Target sequence, mitochondrial glutaredoxin-2 from Endopterygota: MLNFTKENAMPTTKEEVNQLIASHSIVIFSKTSCPFCKMAKQVFHNLQKEYTAIELNERNDGDEIQSILGEMTGARTVPRVFVNGVCLGGGTDVKKLYETGELQKMF

Starting nanobody (VHH) sequence: QLQLVESGGGLVQAGGSMRLSCAASGSSLKDFTGWHRQAPGKQRELVAAILGTFPIYDDSVKGRFTISRDNTKNTVYLQMNSLKVEDTAVYYCARLSESPYARDYWGQGTQVTVSS

Backbone model:
Amino acid sequence: MLNFTKENAMPTTKEEVNQLIASHSIVIFSKTSCPFCKMAKQVFHNLQKEYTAIELNERNDGDEIQSILGEMTGARTVPRVFVNGVCLGGGTDVKKLYETGELQKMF
Amino acid sequence: QLQLVESGGGLVQAGGSMRLSCAASGSSLKDFTGWHRQAPGKQRELVAAILGTFPIYDDSVKGRFTISRDNTKNTVYLQMNSLKVEDTAVYYCARLSESPYARDYWGQGTQVTVSS
């Protein structure tokens, strides 16, 4: 018989992912060596905006989070970038919004 | 098909300068294009990249290296100033794609050796 409690198991749920997204104004689901993740981070640095990076390669539940993000957003690749709970897409999407001036309007 | 050809590497004394060139043929430099380096025994790491006019740099090279692009020559440059022995590596030009369905392109690499 399998017996699960919060203290003995930490299943990654859509609720947990949603809470990560809601807890900060800028959330980047990332992997530490990913060049496109570095690009997305540099965009927010250039805007002098604090962001929270969730480094999936440093978490035991990283693959589960990626799977949930794939269901939620239609893509499981990193980066997955959220501003005020709205998915902006990946690094190239964020960069395009920055270069058009549209990202700046969200602050 | 896209081909990337690096040039400009070689031997330089610490404190010196060097410019690398990456000439692209067969396709334009549309995507994340830049320079990576691999020192002996280390993983290949991003040095600098440009997408359009938006550059990014590794912290270890900020203020010393400048990436630029000349679209009329379909060429990306890396100007390296105040070189350190720690900059010794094989430097690779690359065009990367964020899409899992698109191909990454890598040059053959050019050796940069910084002597004390």
């Amino acid at each position: 018989m399998l017996n699960f409690t919060k203290e003995n198991a930490m299943p990654t749920t859509k609720e947990e992912v949603n809470q990560l997204i809601a807890s900060h104004s800028i959330v980047i689901f990332s992997k530490t060596s990913c060049p496109f993740c570095k690009m997305a981070k540099q965009v927010f640095h250039n805007l002098q905006k604090e962001y929270t990076a969730i480094e999936l390669n440093e978490r035991n539940d990283g693959d589960e989070i990626q799977s949930i993000l794939g269901e939620m957003t239609g893509a499981r690749t990193v980066p997955r970038v959220f501003v005020n709970g709205v998915c902006l897409g990946g690094g190239t999407d964020v960069k395009k919004l920055y270069e058009t001036g549209e990202l700046q309007k969200m602050f | 098909q896209l081909q990337l050809v690096e040039s400009g590497g070689g031997l330089v004394q610490a404190g010196g300068s060097m410019r690398l060139s990456c000439a692209a043929s067969g396709s334009s430099l549309k995507d994340f294009t830049g320079w990576h380096r691999q020192a002996p025994g280390k993983q290949r790491e991003l040095v600098a990249a440009i997408l359009g006019t938006f550059p990014i740099y590794d912290d270890s090279v900020k203020g010393r290296f400048t990436i630029s692009r000349d679209n009329t020559k379909n060429t990306v440059y890396l100007q390296m100033n105040s070189l350190k022995v720690e900059d010794t590596a094989v430097y690779y030009c690359a065009r990367l794609s964020e899409s899992p369905y698109a191909r990454d392109y890598w040059g053959q690499g050019t050796q940069v050796t910084v002597s004390s």

Residues are numbered sequentially along each chain, without an antibody numbering scheme. The site was mostly helical: target P35, F36, M39, V43 and Y98 offered nonpolar surface, bordered by K38, Q42, N46, K95 and E99, while G90, G91 and T92 marked a loop running into a helix.

The starting binder set F32 of CDR1 against target P35, F36 and M39. Its CDR2 residues L51, F54 and I56 gathered around target M39. In CDR3, L96 met target P35 and F36, and E98 hydrogen-bonded to target G91 and T92. All structures here were modeled, so read every effect on binding as a prediction rather than a measurement.

The first trial changed L to M at position 51 and S to F at position 97. The variant was a keeper, predicted to bind better, and became the parent sequence. M51 stayed against target M39 but lost leucine's packing and backbone hydrogen bond with target K95. Binder D31 gained a salt bridge to that lysine, while nearing the like-charged target E99. Position 97 only grazed target F36 either way.

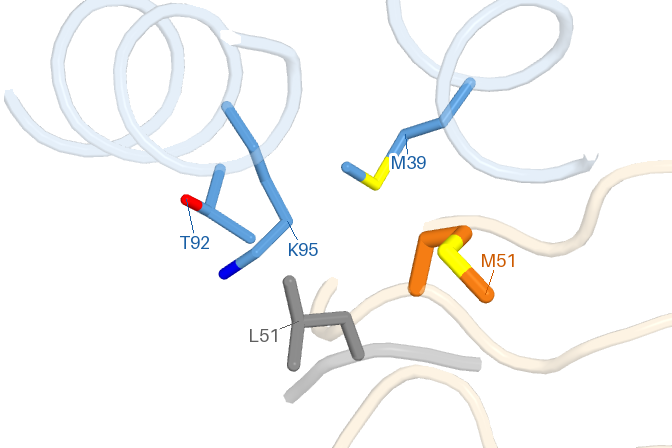
L to M at position 51 with target M39, T92 and K95; the old side chain is gray, the new one orange and the target's residues blue. Throughout, dashed lines are the polar contacts of just the one model drawn; a bond that most other predictions lack is treated as absent in the text.

Trial 2 combined M to Q at position 51, P to T at position 55 and F to S at position 97. Here predicted binding held steady. Q51 lay against target K95 instead of M39, and binder F54 also reached that lysine as D31 lost its salt bridge. These shifts may have offset one another; positions 55 and 97 stayed peripheral.

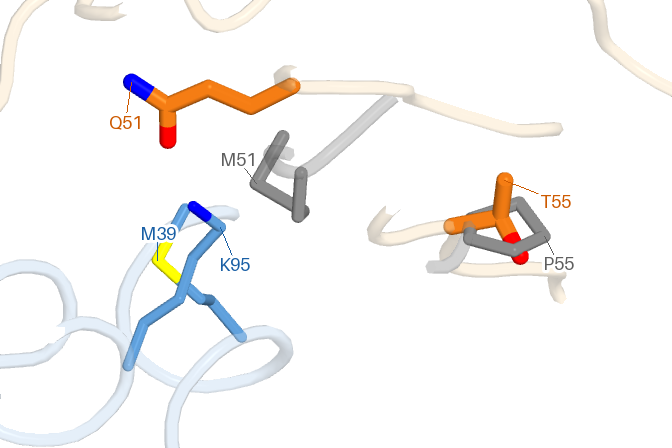
M to Q at position 51 and P to T at position 55, with target M39 and K95.

As for G to M at position 52 with I to L at position 56, the modeled binder ended up binding about as well as before. L56 kept target M39 and Q42 and added K38, while position 52 still only brushed target E99. One aliphatic side chain apparently stood in for another, and the parent sequence was retained.

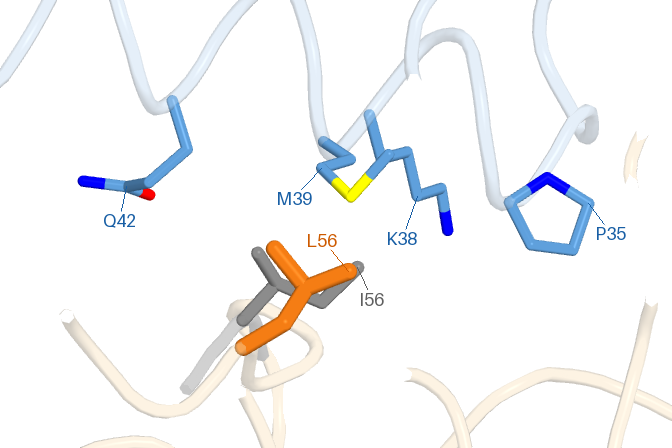
I to L at position 56, with target P35, K38, M39 and Q42.

For F to H at position 32 with I to V at position 56, the model expected binding to hold. H32 kept target F36 and M39 but traded P35 for K95. V56 moved from target M39 and Q42 to P35 and K38, perhaps covering the vacated surface. Binder D58 lost its salt bridge to target K38 without evident net cost.

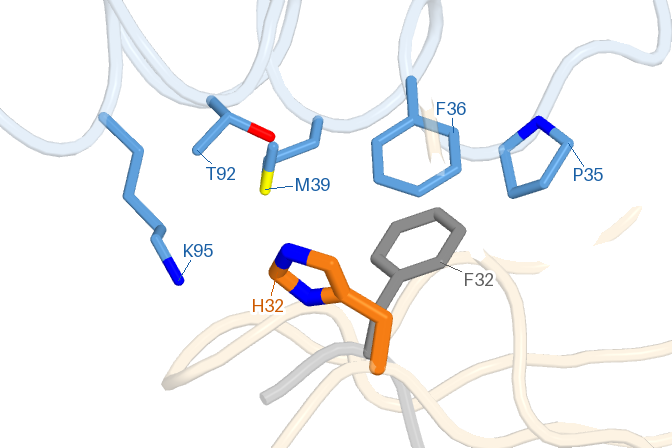
F to H at position 32, with target P35, F36, M39 and K95.

Judged against the parent sequence, F to W at position 32 with G to L at position 52 conferred greatly diminished predicted binding. W32 kept target P35 and F36 but lost M39, and binder F54 shifted from target Y98 to N46. L52 hardly met the target, so the added bulk may have acted by displacing neighbors.

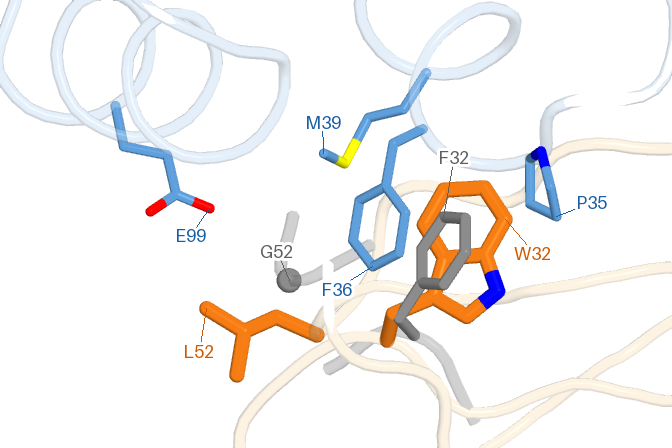
F to W at position 32 and G to L at position 52, with target P35, F36, M39 and E99.

Pairing F to W at position 32 with P to Y at position 55 yielded a binder expected to grip less firmly than the parent sequence. Position 55 remained at the fringe of target Q42, and W32 again lost target M39. The repeated loss suggested that the larger indole fitted poorly, although tryptophan was never tested alone.

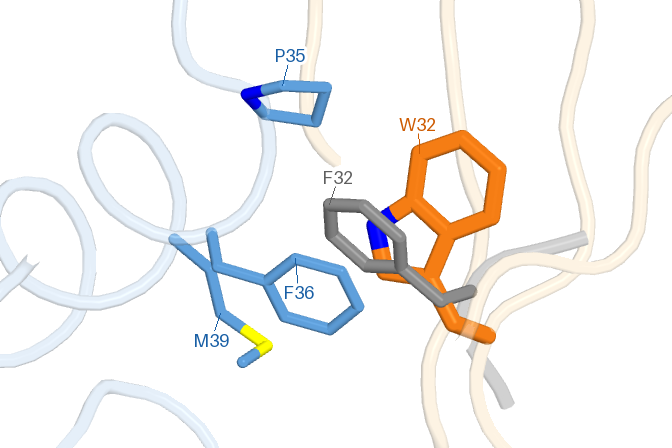
F to W at position 32, with target P35, F36 and M39.

Trial 7 changed F to E at position 32 and E to D at position 98. This variant was dropped, with weaker predicted binding. E32 formed a salt bridge with target K95 but gave up the nonpolar P35 and M39. The shorter D98 still hydrogen-bonded to target T92, yet no longer to the backbone of G91 and T92. The new charge pair apparently could not repay those losses.

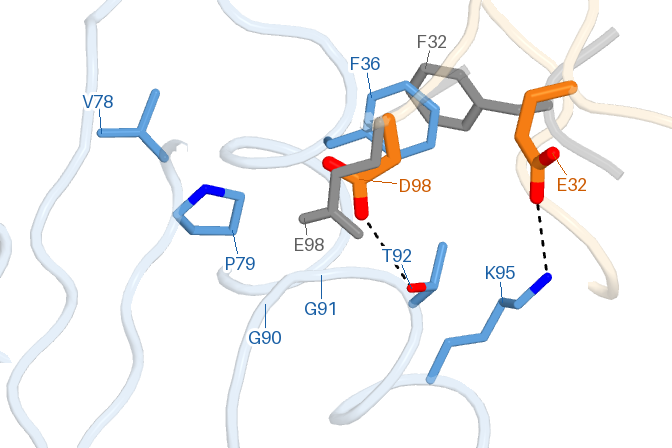
E to D at position 98 and F to E at position 32, with target F36, G91, T92 and K95.

Trial 8 introduced F to L at position 32 and E to L at position 98. Here the mutations sharply lowered predicted binding. The binder could not be placed reliably, leaving its contacts unknown. A leucine side chain cannot make the hydrogen bonds that E98 had made to target G91 and T92, which offered one plausible cause.

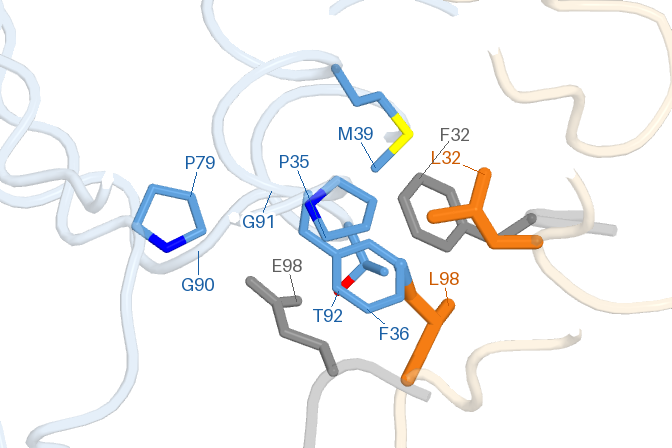
E to L at position 98 and F to L at position 32, with target F36, M39, G91 and T92.

As for F to W at position 54 with I to T at position 56, the binder ended up binding worse in the model. W54 retained target Q42, V43 and Y98 but exchanged M39 for N46. The smaller, polar T56 made no lasting contact. Both positions had thus left target M39, probably weakening the hydrophobic center of the interface.

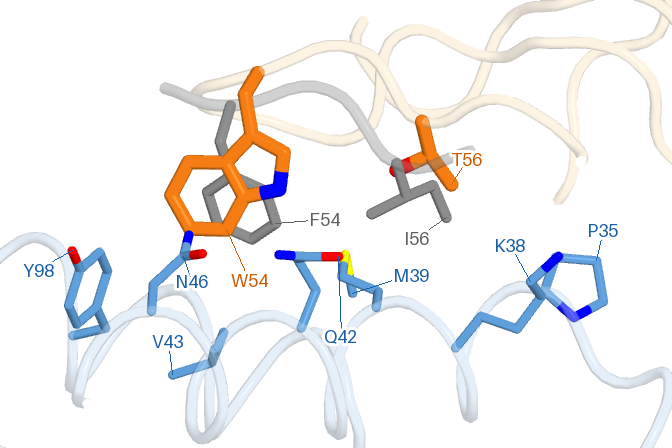
F to W at position 54 and I to T at position 56, with target M39, Q42, V43, N46 and Y98.

For M to Y at position 51 with D to W at position 58, the model expected binding to fall. Y51 added target T92 and K95, including a backbone hydrogen bond to the lysine, and W58 leaned on target P35 and K38. However, the salt bridges from binder D58 and D31 both disappeared. Extra aromatic contact seemed insufficient compensation beside these lysines.

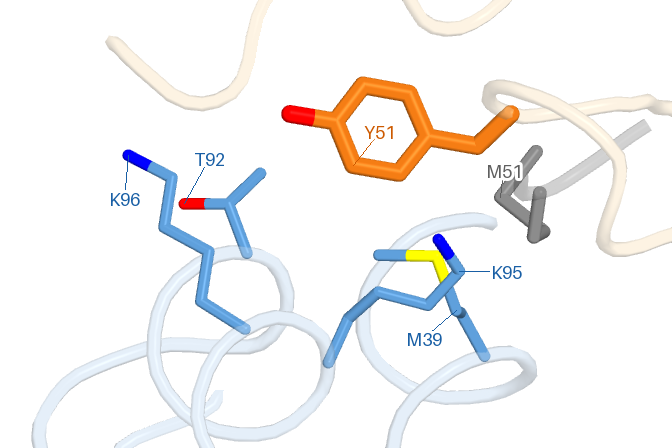
M to Y at position 51, with target M39, T92, K95 and K96.

Judged against the parent sequence, F to L at position 54 with E to N at position 98 conferred much poorer computed binding. No trustworthy arrangement of the complex emerged. The mutations removed both the ring that had touched target V43 and Y98 and the carboxylate at target G91 and T92, and either loss could have mattered.

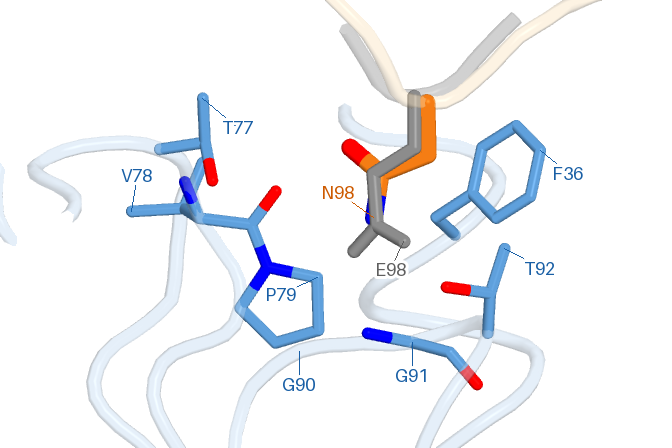
E to N at position 98, with target F36, G90, G91 and T92.

Combining I to V at position 56 with F to S at position 97 yielded a binder predicted to grip about as firmly as the parent sequence. V56 preserved contact with target M39 and Q42 and added K38. Serine, like phenylalanine, merely skimmed target F36, suggesting that the ring at binder position 97 contributed little.

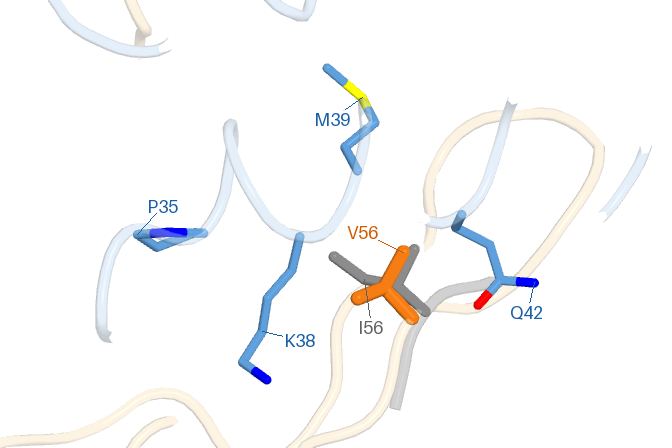
I to V at position 56, with target P35, K38, M39 and Q42.

Trial 13 changed G to Y at position 52 and E to M at position 98. The variant was discarded, predicted to bind far worse, and its placement was too uncertain to read contacts from. Methionine has roughly glutamate's reach but lacks its oxygens for bonding to target G91 and T92. Crowding by binder Y52 may also have contributed.

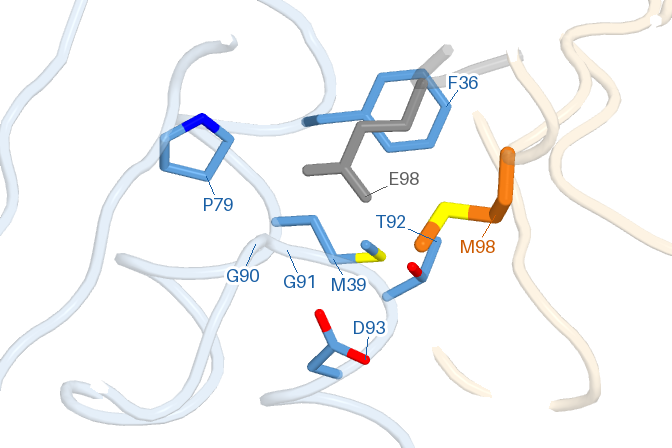
E to M at position 98, laid onto the parent sequence's pose, with target F36, G90, G91 and T92.

Trial 14 brought F to M at position 32 and L to V at position 96. Here predicted binding rose, and both mutations entered the parent sequence. M32 kept target P35, F36 and M39, whereas V96 kept only F36. Binder M51 gained target T92 and K95, and F54 also reached that lysine, though D31 lost its salt bridge and its proximity to target E99. Flexible methionine may have let CDR2 settle more snugly.

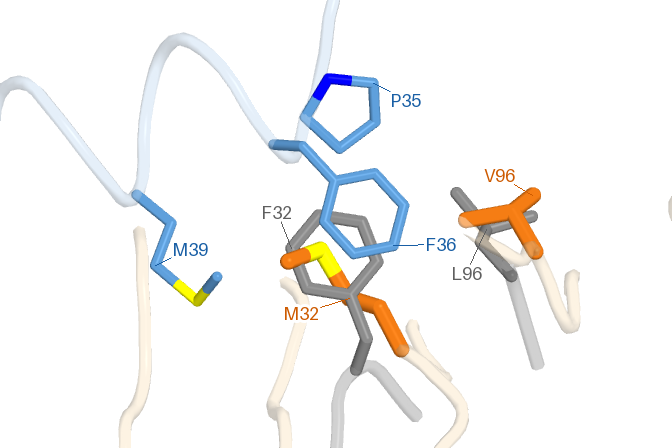
F to M at position 32 and L to V at position 96, with target P35, F36 and M39.

As for D to R at position 58, V to L at position 96 and A to V at position 102, the binder ended up with better predicted binding, and all three were carried forward. The restored L96 regained target P35. Position 58 scarcely met target K38 before or after, but binder D59 now formed a salt bridge to it. Position 102 had no stable target contact either way, so its role went unexplained.

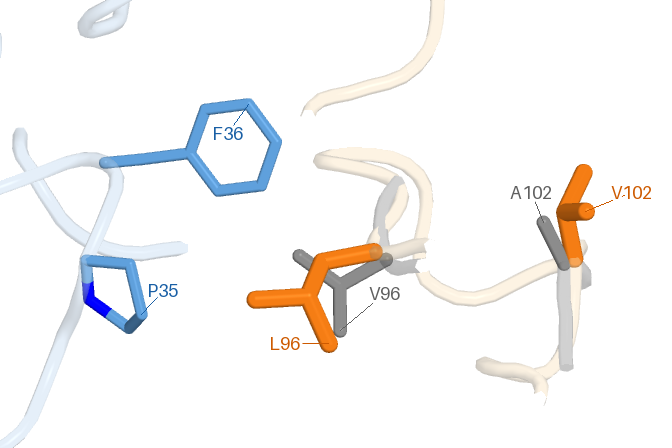
V to L at position 96 and A to V at position 102, with target P35 and F36.

For M to F at position 32 with R to D at position 58, the model expected binding to fall steeply. F32 touched the same target residues as methionine, and binder D58 and D31 recovered their salt bridges. Yet binder M51, F54 and I56 lost target T92, K95 and K38, respectively, and D31 again approached target E99. Lost packing and charge repulsion may have outweighed the bridges.

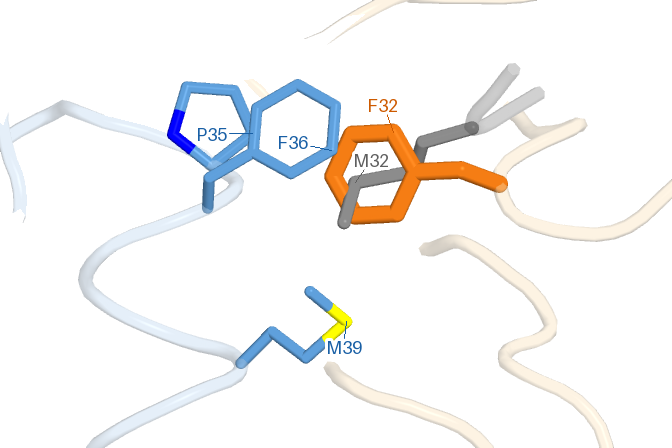
M to F at position 32, with target P35, F36 and M39.

Judged against the parent sequence, I to Y at position 56 with L to I at position 96 conferred far weaker modeled binding. Y56 lost target M39, both I96 and M32 lost target P35, and binder M51 withdrew from target T92 and K95. A bulky ring and altered branching apparently disturbed packing well beyond the mutated positions.

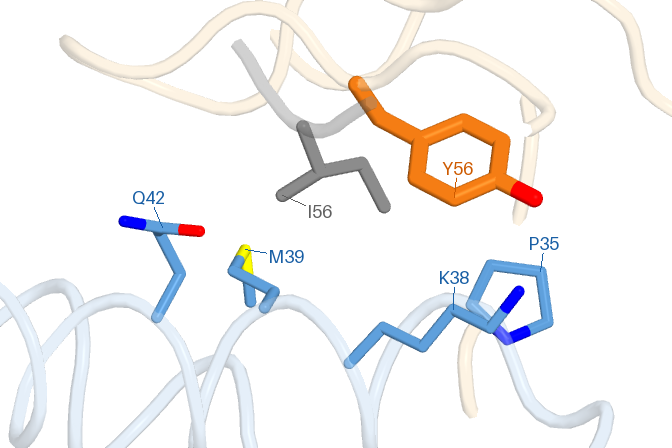
I to Y at position 56, with target P35, K38, M39 and Q42.

Together, M to F at position 32, M to L at position 51 and F to Y at position 54 yielded a binder expected to grip much less firmly. F32 retained only target F36, and L51 only target M39. Y54 hydrogen-bonded to target N46 and the backbone of Q42 and V43, but left K95 and Y98. The polar gains seemed a poor trade for so much packing.

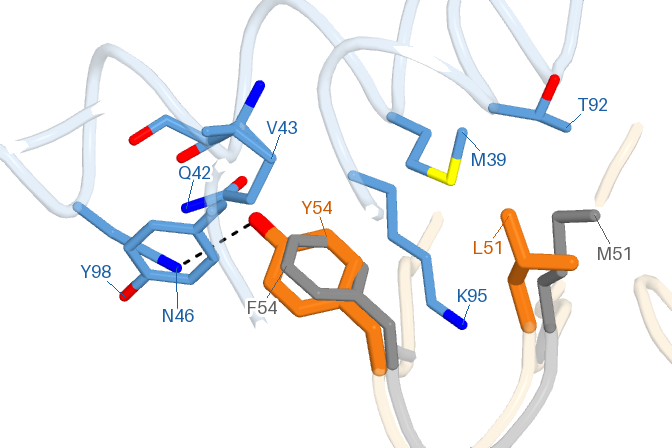
F to Y at position 54 and M to L at position 51, with target M39, Q42, V43, N46, K95 and Y98.

Trial 19 changed F to Y at position 54 and E to D at position 98. This variant was dropped, with far worse predicted binding. Y54 kept phenylalanine's contacts and added hydrogen bonds to target N46 and the V43 backbone. D98 held target T92 but lost G90 and the bond to G91. Shorter reach, or the cost of burying a hydroxyl, may have been responsible.

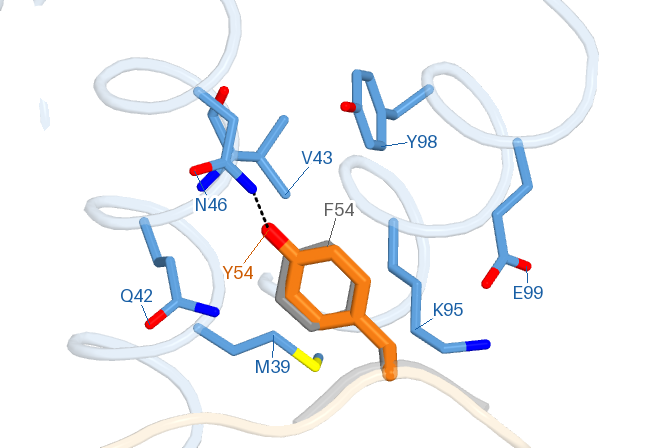
F to Y at position 54, with target M39, Q42, V43, N46, K95 and Y98.

The best design came from trial 15 and was predicted to bind far better than the start, through a confidently modeled interface. It differed from the start by M32, M51, R58, F97 and V102.

Final sequence: QLQLVESGGGLVQAGGSMRLSCAASGSSLKDMTGWHRQAPGKQRELVAAIMGTFPIYRDSVKGRFTISRDNTKNTVYLQMNSLKVEDTAVYYCARLFESPYVRDYWGQGTQVTVSS

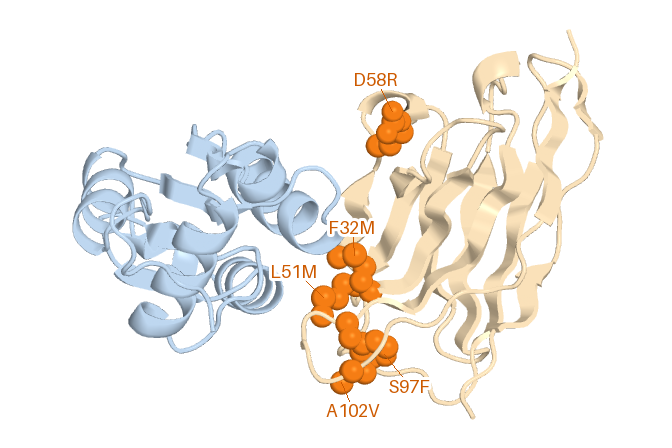
The whole final complex, target pale blue and binder pale orange, with side chains that differ from the start as orange spheres.

Because mutations always came in groups, preferences at single positions remained inferences. The predictions favored a closely fitted hydrophobic cover over target P35, F36 and M39. On the binder, that meant flexible methionines at 32 and 51, leucine at 96, an aliphatic residue at 56, and phenylalanine at 54 extending to target V43 and Y98. They also favored glutamate at binder position 98, long enough to hydrogen-bond to the backbone of both target G91 and T92; every variant replacing it fared worse. At the rim, binder D59 paired with target K38, and binder K62 bonded to target Q42, while position 97 appeared permissive.

The predictions disfavored variants with tryptophan at binder position 32, tyrosine at 51, tryptophan or tyrosine at 54, and threonine or tyrosine at 56. Above all, they argued against adding a salt bridge or hydrogen bond at the expense of the nonpolar cover or the glutamate anchor.